# Antibody variants against a YqcC family protein

The starting design was an antibody Fv of 228 residues, modelled against a YqcC family protein from Cellvibrionales. All structures and outcomes described here were computed, and none rests on a measured affinity.

Target sequence: MTDKHIAVANVLIDIEAALRELQLWETQPPPPEALASTQPFALDTLSFTQWLQFLFLPRMQQMVHQQAELPANCQIASLAEEYFRAQAVSGEALIIQLRRIDTLLNG

Starting design: VH: QVQLVQSGAEVKKPGASVKVSCKAFGYTFTSHDLHWVRQAPGQGLEWVGFISARGGRTKYAQKFQGRVTMTRDTSISTAYMELSRLRSDDTAVYYCARNSQRFPLRWLDVWGQGTMVTVSS VL: DIQMTQSPSSVSASVGDRVTIACRASQDISIYLNWYQQRPGKAPQLLIYAASNLYSGVPSRFSGSGSGTDFTLTINSLQPEDFATYYCQQSYDALYTFGGGTKLEIK

In silico complex, binder last:
């Protein structure tokens, strides 16, 4: 496991913890057809935090476990800033972690 | 069919409180924020606030802060708006409306039929 | 709070006319602008979301344009059922606000 894979794994833990702290971690997954969306970020079927929990985190965890090549050119934090601007709760705890993963994956 | 059904009309005196209910049908209640919007007779739409789908967190327009409380009972898919210390200018139709919950696009896609609240001395 | 200013407050027009309604935001709201139609005695109904997108079932004679601070709703070839009040509404942040409304009356 490379230093980058270890750093990413740690941020994935912190992303899950932030989702739980914000009470945005869901106990029931979306329907399989929603998870099978072909649109970027599953924008047609999932909320941003559902995409993080049910698509992004599992895929990244799999890549880390398999020591696969990690994606590049990620700007997930800017999407989060846009999403949370209209929420009743500040997303800062999560956005901080998403900036960390963007930096690691672009870097 | 996605639908929001509100409680019936209310007549109140100044200083009283009113609690309006909004029961949801045809969708997962805890997946969509619920908003409250009011309209005084002959006037425009005025946003009151919302209760979030997850966690039941609320945000209110400044004008109503301290007088409005939004709650919900997820076991019966019902949201409530309570407005206290009523005055005559609170006379309005009160609507509940569902947030589309689409990212990044947000709109109020399903509206209740409205509840007339009349405040008269 | 983001203030939404609609103009005109009312307009008289005939069936078949083309009508435009303006909406201006007190700050840049990107494309987070929606339009609603309210017929007398009825709840509002969504027409246009995200500045320019027709909601399902809305006739193609309705169109929206704009971004930033200046937005327009256009109705091409008015029909009898279009005589109603129209509201713009920003969803840029959590504190939604509506314009003052534009009442469209039959001439």
């Amino acid at each position: 496991m490379t230093d980058k894979h270890i750093a990413v794994a740690n941020v994935l833990i912190d992303i899950e913890a932030a989702l739980r702290e914000l009470q945005l971690w869901e106990t029931q997954p979306p329907p399989p057809e929603a998870l099978a969306s072909t649109q970027p970020f599953a924008l047609d079927t999932l909320s941003f935090t559902q995409w993080l929990q049910f698509l992004f985190l599992p895929r990244m965890q799999q890549m880390v476990h398999q020591q696969a090549e990690l994606p590049a050119n990620c700007q997930i934090a800017s999407l989060a800033e846009e999403y949370f601007r209209a929420q009743a709760v500040s997303g800062e705890a999560l956005i901080i972690q998403l900036r960390r993963i963007d930096t690691l994956l672009n870097g | 069919q996605v639908q929001l059904v509100q409680s019936g009309a209310e007549v109140k005196k100044p200083g009283a409180s009113v609690k309006v209910s909004c029961k949801a049908f045809g969708y997962t209640f805890t997946s969509h924020d619920l908003h409250w919007v009011r309209q005084a007779p002959g006037q425009g739409l005025e946003w009151v606030g919302f209760i979030s789908a997850r966690g039941g967190r609320t945000k209110y327009a400044q004008k109503f802060q301290g007088r409005v409380t939004m709650t919900r009972d997820t076991s019966i898919s019902t949201a409530y708006m309570e407005l206290s210390r009523l005055r005559s200018d609170d006379t309005a139709v009160y609507y509940c409306a569902r947030n589309s919950q689409r990212f990044p696009l947000r709109w109020l896609d399903v509206w209740g039929q409205g509840t007339m609240v009349t405040v008269s001395s | 709070d983001i203030q939404m200013t609609q103009s005109p407050s009312s307009v008289s027009a005939s069936v078949g006319d083309r009508v435009t309604i303006a909406c201006r935001a007190s700050q840049d709201i990107s494309i987070y602008l929606n339009w609603y139609q309210q017929r007398p005695g009825k709840a509002p109904q969504l027409l246009i979301y995200a500045a320019s997108n027709l909601y399902s079932g809305v006739p193609s004679r309705f169109s929206g344009s704009g971004s930033g601070t200046d937005f327009t709703l256009t109705i091409n070839s008015l029909q009898p059922e279009d005589f109603a009040t129209y509201y713009c509404q920003q969803s840029y942040d959590a504190l939604y606000t509506f314009g003052g409304g534009t009442k469209l009356e039959i001439k």

Numbering is sequential along each chain and follows no antibody scheme. Binder residues are marked heavy or light, and all others belong to the target.

The Fv sat across a patch of helices and loops. In CDR-H3, heavy Phe103 lay against target Leu43, Phe48, Leu79, Glu82 and Tyr83. CDR-H2 reached Leu22, Leu24 and Glu26 as well as Ala88 and Val89, while the light chain met Glu82, Arg85 and Ala86. Each step was made on the best design so far, called the template, and compared with it.

## 1. Heavy R54W

Heavy Arg54 lay against Leu24, formed a salt bridge with Glu26, and hydrogen-bonded to Thr49 and the Leu24 backbone. Tryptophan was predicted to destabilize the complex. No reliable pose emerged, so a poor fit of the bulky indole is only a guess.

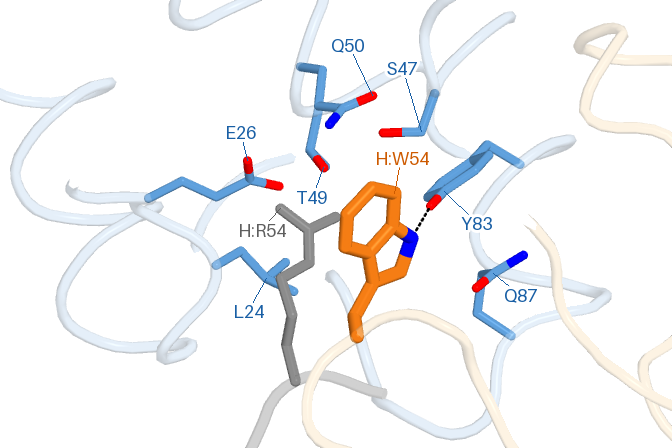
Heavy R54W near target Leu24, Glu26 and Thr49, with the old side chain gray, the new one orange and target residues blue. In every panel, a dashed line is a polar contact in that particular model; the text goes by what most predictions agree on, which may be fewer bonds.

## 2. Heavy P104L

Heavy Pro104 touched only Glu82. With leucine, computed binding went up sharply, and the variant became the template.

The leucine kept Glu82 and added Phe48, Leu79 and Tyr83, probably covering a hydrophobic patch beyond proline's reach. Its neighbours adjusted: heavy Arg102 gained a hydrogen bond to the Asp44 backbone, and heavy Phe103 exchanged Tyr83 for Phe41. Heavy Arg54 lost its bond to Leu24.

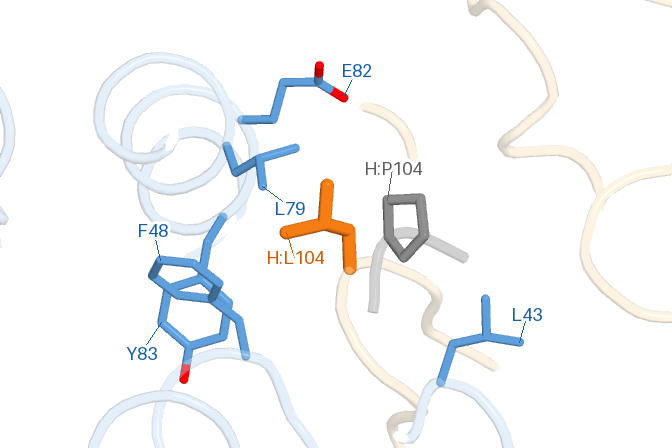
Heavy P104L with target Phe48, Leu79, Glu82 and Tyr83.

## 3. Heavy R57S

In the template, heavy Arg57 rested on Val89. Serine left computed binding essentially unchanged and was not kept. It only grazed Ala88 and Val89, and heavy Leu104 lost Leu79, so the long arginine seems to have contributed little.

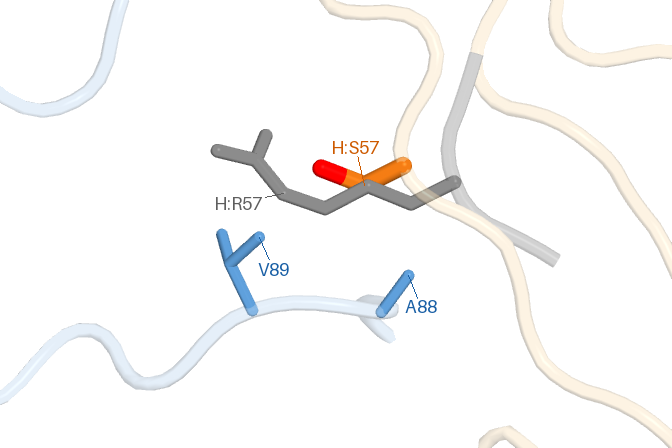
Heavy R57S beside target Ala88 and Val89.

## 4. Heavy F50Y + heavy R102Y

Heavy Phe50 covered Ala88, while heavy Arg102 leaned on Asp44 and bonded to its backbone. The pair of tyrosines was predicted to destabilize the complex severely. The variant could not be placed with confidence, leaving no contacts to explain the loss or assign it to either substitution.

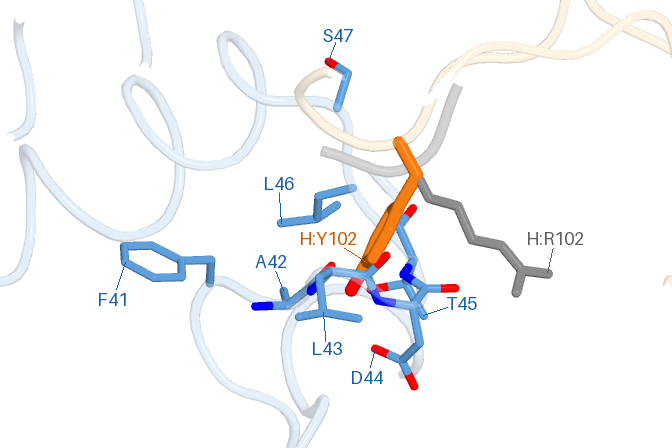
Heavy R102Y, laid onto the template's pose, near target Leu43, Asp44 and Thr45.

## 5. Heavy K59S + light Y92Q

Heavy Lys59 touched Ala88, and light Tyr92 lay against Arg85, hydrogen-bonding to it through its own backbone. Computed binding went down steeply. The pose was uncertain; both smaller side chains may have given up useful packing, but their effects could not be separated.

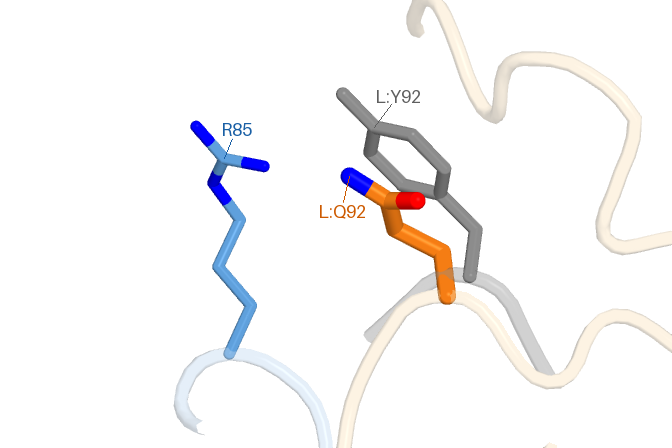
Light Y92Q beside target Arg85.

## 6. Heavy F103L + light A94S

Heavy Phe103 sat among Phe41, Leu43, Phe48, Trp51 and Leu79, its backbone bonded to those of Leu46 and Phe48. Light Ala94 touched Ala86. Together the substitutions were predicted to destabilize the complex greatly.

Leucine preserved the backbone bonds but lost Phe41, Leu43 and Leu79, whereas serine still met Ala86. An underfilled pocket is the likelier cause, though the serine may have contributed.

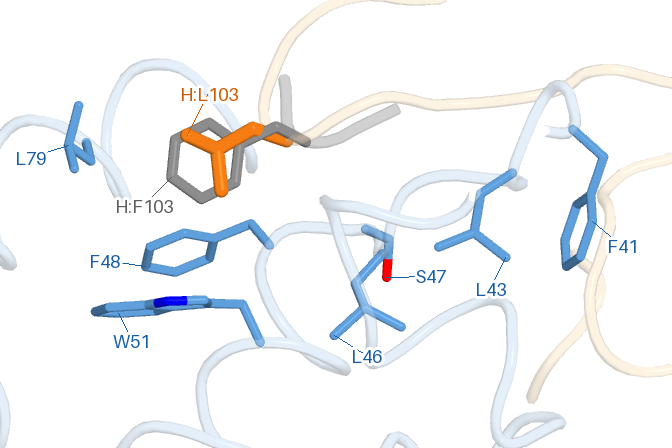
Heavy F103L among target Phe41, Leu43, Phe48, Trp51 and Leu79.

## 7. Heavy L34M + heavy R106Q

Heavy Leu34 had no consistent target contact, and heavy Arg106 lay on Ala86 and bonded to its backbone. Computed binding went up, and both substitutions entered the template.

Glutamine kept the hydrogen bond, while methionine stayed off the target. Heavy Gln101 gained a bond to Tyr83 and light Tyr32 settled against Glu82, although heavy Phe103 lost Trp51. Removing a positive charge near Arg85 may have helped, as might repacking within the Fv.

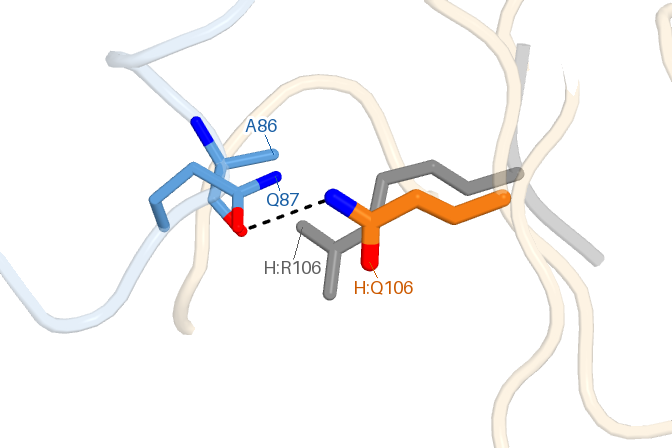
Heavy R106Q with target Ala86 and Gln87.

## 8. Heavy R54F + heavy Q106R

Heavy Arg54 now lay along Gln23, Leu24 and Glu26, and heavy Gln106 bonded to the Ala86 backbone. This combination lowered computed binding.

Phenylalanine retained Leu24 and Glu26, and the restored arginine bonded to the Tyr83 backbone. The contacts gained by heavy Gln101 and light Tyr32 in step 7 disappeared, though others formed with Ser47 and Trp51. That reversal suggests glutamine suited heavy position 106 better, without isolating it.

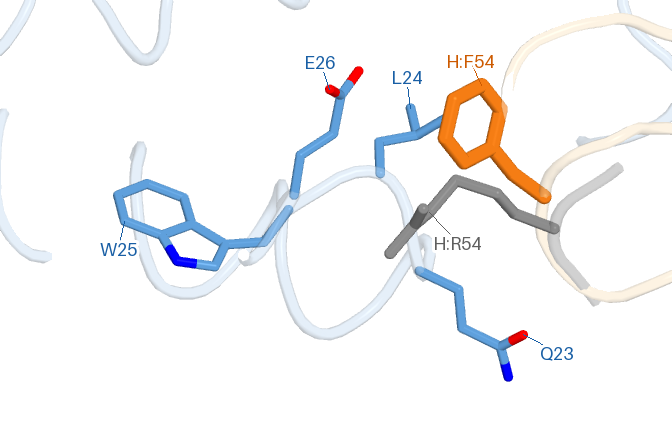
Heavy R54F near target Gln23, Leu24 and Glu26.

## 9. Heavy F50W

Heavy Phe50 contacted Ala88 alone. Enlarging it to tryptophan was predicted to destabilize the complex strongly. The indole spread over Ala86, Gln87 and Ala88, and light Ala94 also reached Gln87. These added contacts do not explain the loss, though the larger ring may have crowded the site.

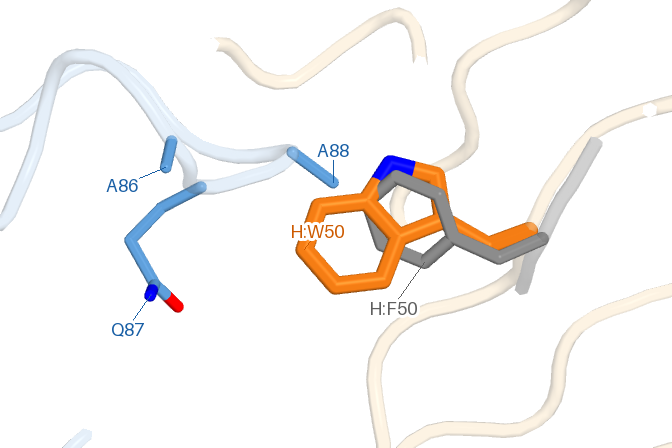
Heavy F50W against target Ala86, Gln87 and Ala88.

## 10. Heavy F50K + light A94E

Heavy Phe50 rested on Ala88; light Ala94 touched Ala86 and shared a backbone hydrogen bond with Arg85. With both positions charged, computed binding went down.

The Fv adopted a different pose. Glutamate met Ala68 and bonded to the backbone of Glu69, close to that residue's negative charge, while lysine only brushed Glu69. The original alanine-lined site presumably accommodated one or both charges poorly.

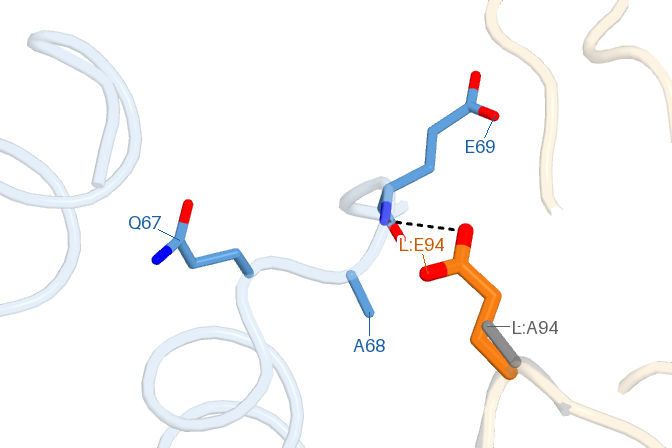
Light A94E near target Gln67, Ala68 and Glu69, with the old binder laid onto the new pose.

## 11. Light Y92E

Light Tyr92 held Arg85 through packing and a backbone hydrogen bond. Glutamate was predicted to destabilize the complex. It made a salt bridge with Arg85, but the backbone bond was lost, as was the packing of light Tyr32 on Glu82. The charge pair probably did not repay those losses and the cost of shedding water.

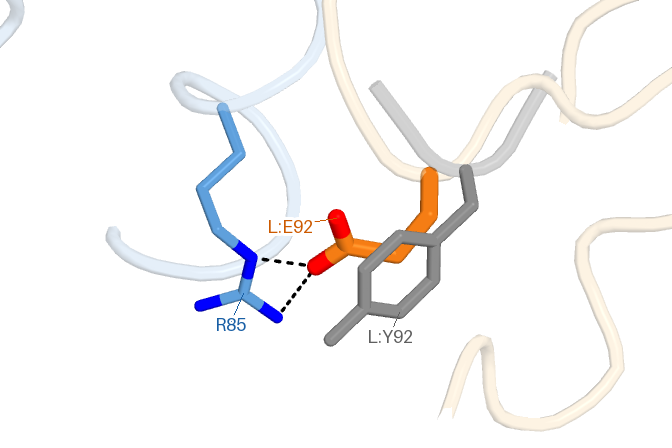
Light Y92E beside target Arg85.

## 12. Heavy R54F + heavy S100V

Heavy Arg54 touched Gln23, Leu24 and Glu26, whereas heavy Ser100 made no lasting target contact. Computed binding went up substantially, and the pair was carried forward.

Phenylalanine again met Leu24 and Glu26, and valine stayed off the target. Heavy Gln101 traded its Tyr83 hydrogen bond for packing against Ser47 and Tyr83, heavy Phe103 regained Trp51, and heavy Arg102 no longer leaned on Asp44. Valine may have shaped CDR-H3 favorably. Since heavy R54F also appeared in the loss at step 8, its partner evidently mattered, but neither substitution was tested alone.

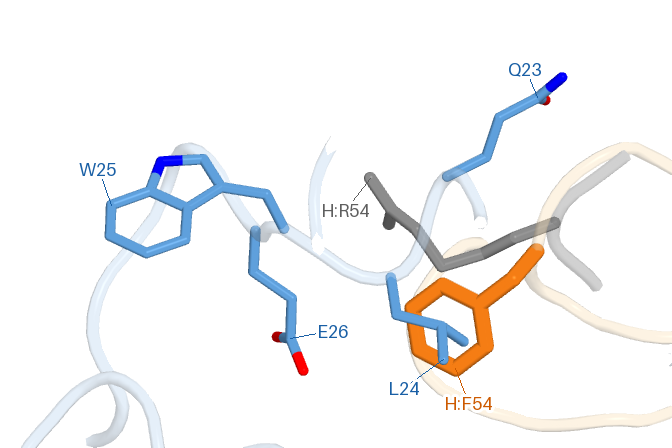
Heavy R54F with target Gln23, Leu24, Trp25 and Glu26.

## 13. Light A94Y

Light Ala94 sat against Ala86. Tyrosine brought computed binding down. The ring found no partner beyond Ala86, so it probably added bulk without useful packing.

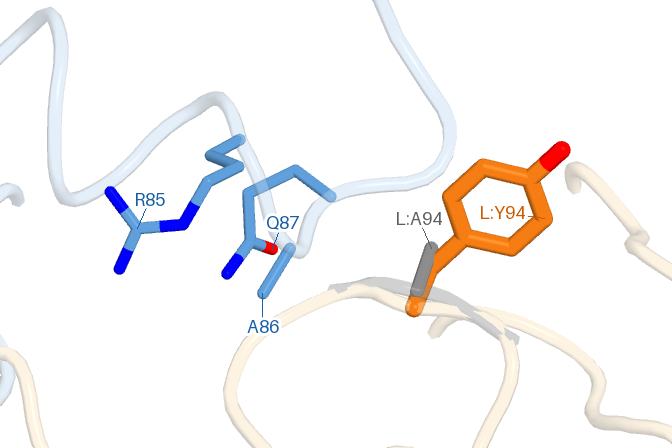
Light A94Y near target Arg85, Ala86 and Gln87.

## 14. Heavy R102L + heavy F103V

Heavy Arg102 now touched Thr45, and heavy Phe103 filled its hydrophobic pocket while pairing with the target backbone. A large destabilization was predicted. No dependable pose was found. Valine being too short for the pocket would agree with step 6, although losing the arginine may also have mattered.

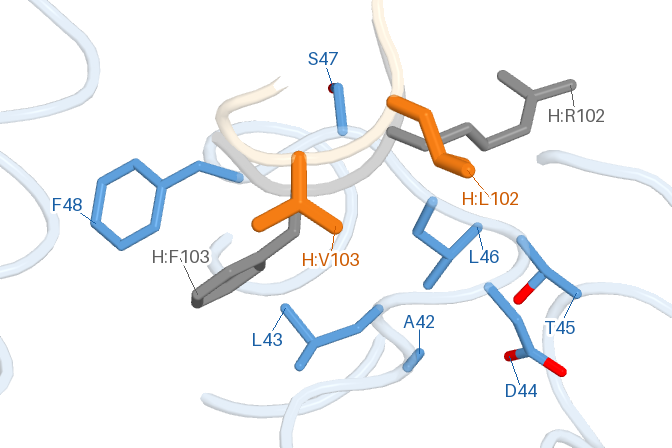
Heavy R102L + heavy F103V along target Leu43, Asp44, Thr45 and Phe48.

## 15. Heavy F103Y

Heavy Phe103 contacted Phe41, Leu43, Phe48, Trp51 and Leu79. When its ring gained a hydroxyl, computed binding went down. Tyrosine kept the backbone bonds but lost its packing against Phe48 and Trp51, suggesting that the polar tip sat poorly in this nonpolar pocket.

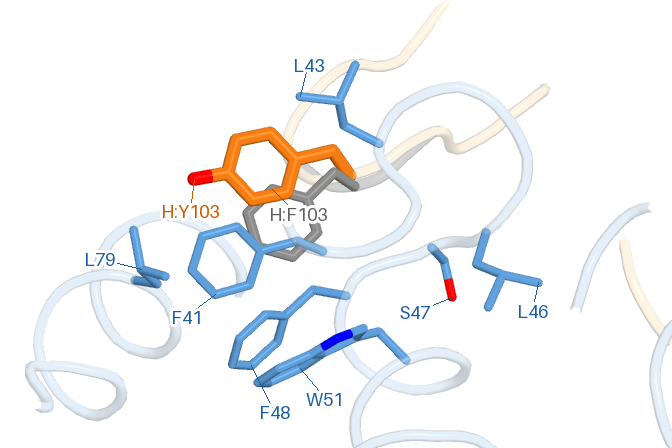
Heavy F103Y among target Phe41, Leu43, Phe48, Trp51 and Leu79.

## 16. Heavy G55H

Heavy Gly55 scarcely reached Gln23. Histidine was predicted to destabilize the complex. It made fuller contact with Gln23, but neighbouring heavy Phe54 lost Leu24 and Glu26. Glycine may have allowed the loop shape that seated that ring.

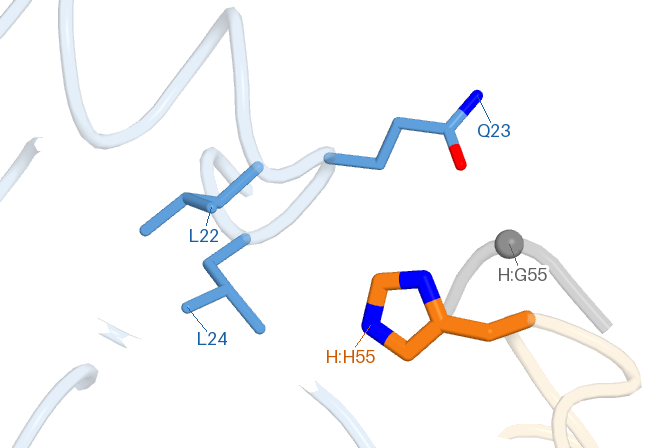
Heavy G55H beside target Leu22, Gln23 and Leu24.

## The final design and what the target wants

The best design was the template from step 12, carrying heavy L34M + R54F + S100V + P104L + R106Q with an unchanged light chain. Its computed binding was far above that of the start, and its interface was predicted with confidence.

Final design: VH: QVQLVQSGAEVKKPGASVKVSCKAFGYTFTSHDMHWVRQAPGQGLEWVGFISAFGGRTKYAQKFQGRVTMTRDTSISTAYMELSRLRSDDTAVYYCARNVQRFLLQWLDVWGQGTMVTVSS VL: DIQMTQSPSSVSASVGDRVTIACRASQDISIYLNWYQQRPGKAPQLLIYAASNLYSGVPSRFSGSGSGTDFTLTINSLQPEDFATYYCQQSYDALYTFGGGTKLEIK

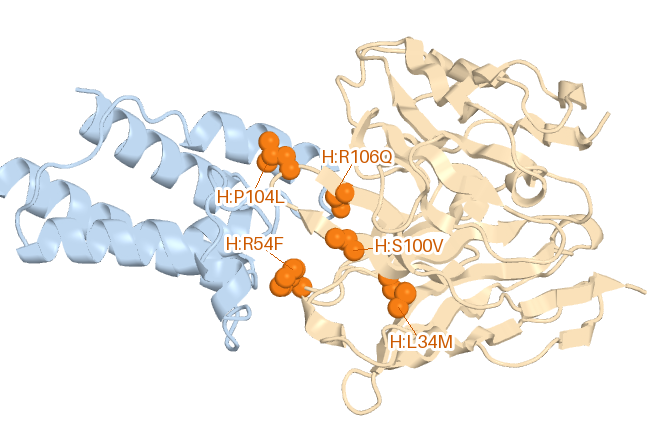
The final complex, with the target pale blue, the binder pale orange and side chains that differ from the start as orange spheres.

The predictions favored a hydrophobic CDR-H3 tip. Heavy Phe103 filled the pocket formed by Phe41, Leu43, Phe48, Trp51 and Leu79, while heavy Leu104 extended the packing to Glu82 and Tyr83. That leucine was the only gain shown by a lone substitution. Heavy Met34 with heavy Gln106, and heavy Phe54 with heavy Val100, were favored as pairs, each including a residue with no regular target contact.

Around this core, the models preferred phenylalanine at heavy 50 over Ala88, tyrosine at light 92 against Arg85, a small alanine at light 94 and glycine at heavy 55. Heavy 57 tolerated serine. The predictions argued against a polar ring at heavy 103, and probably against smaller side chains there. They also disfavored tryptophan at heavy 50 or 54, added bulk at heavy 55 or light 94, and new charges facing the stretch from Arg85 to Ala88, even where a salt bridge formed.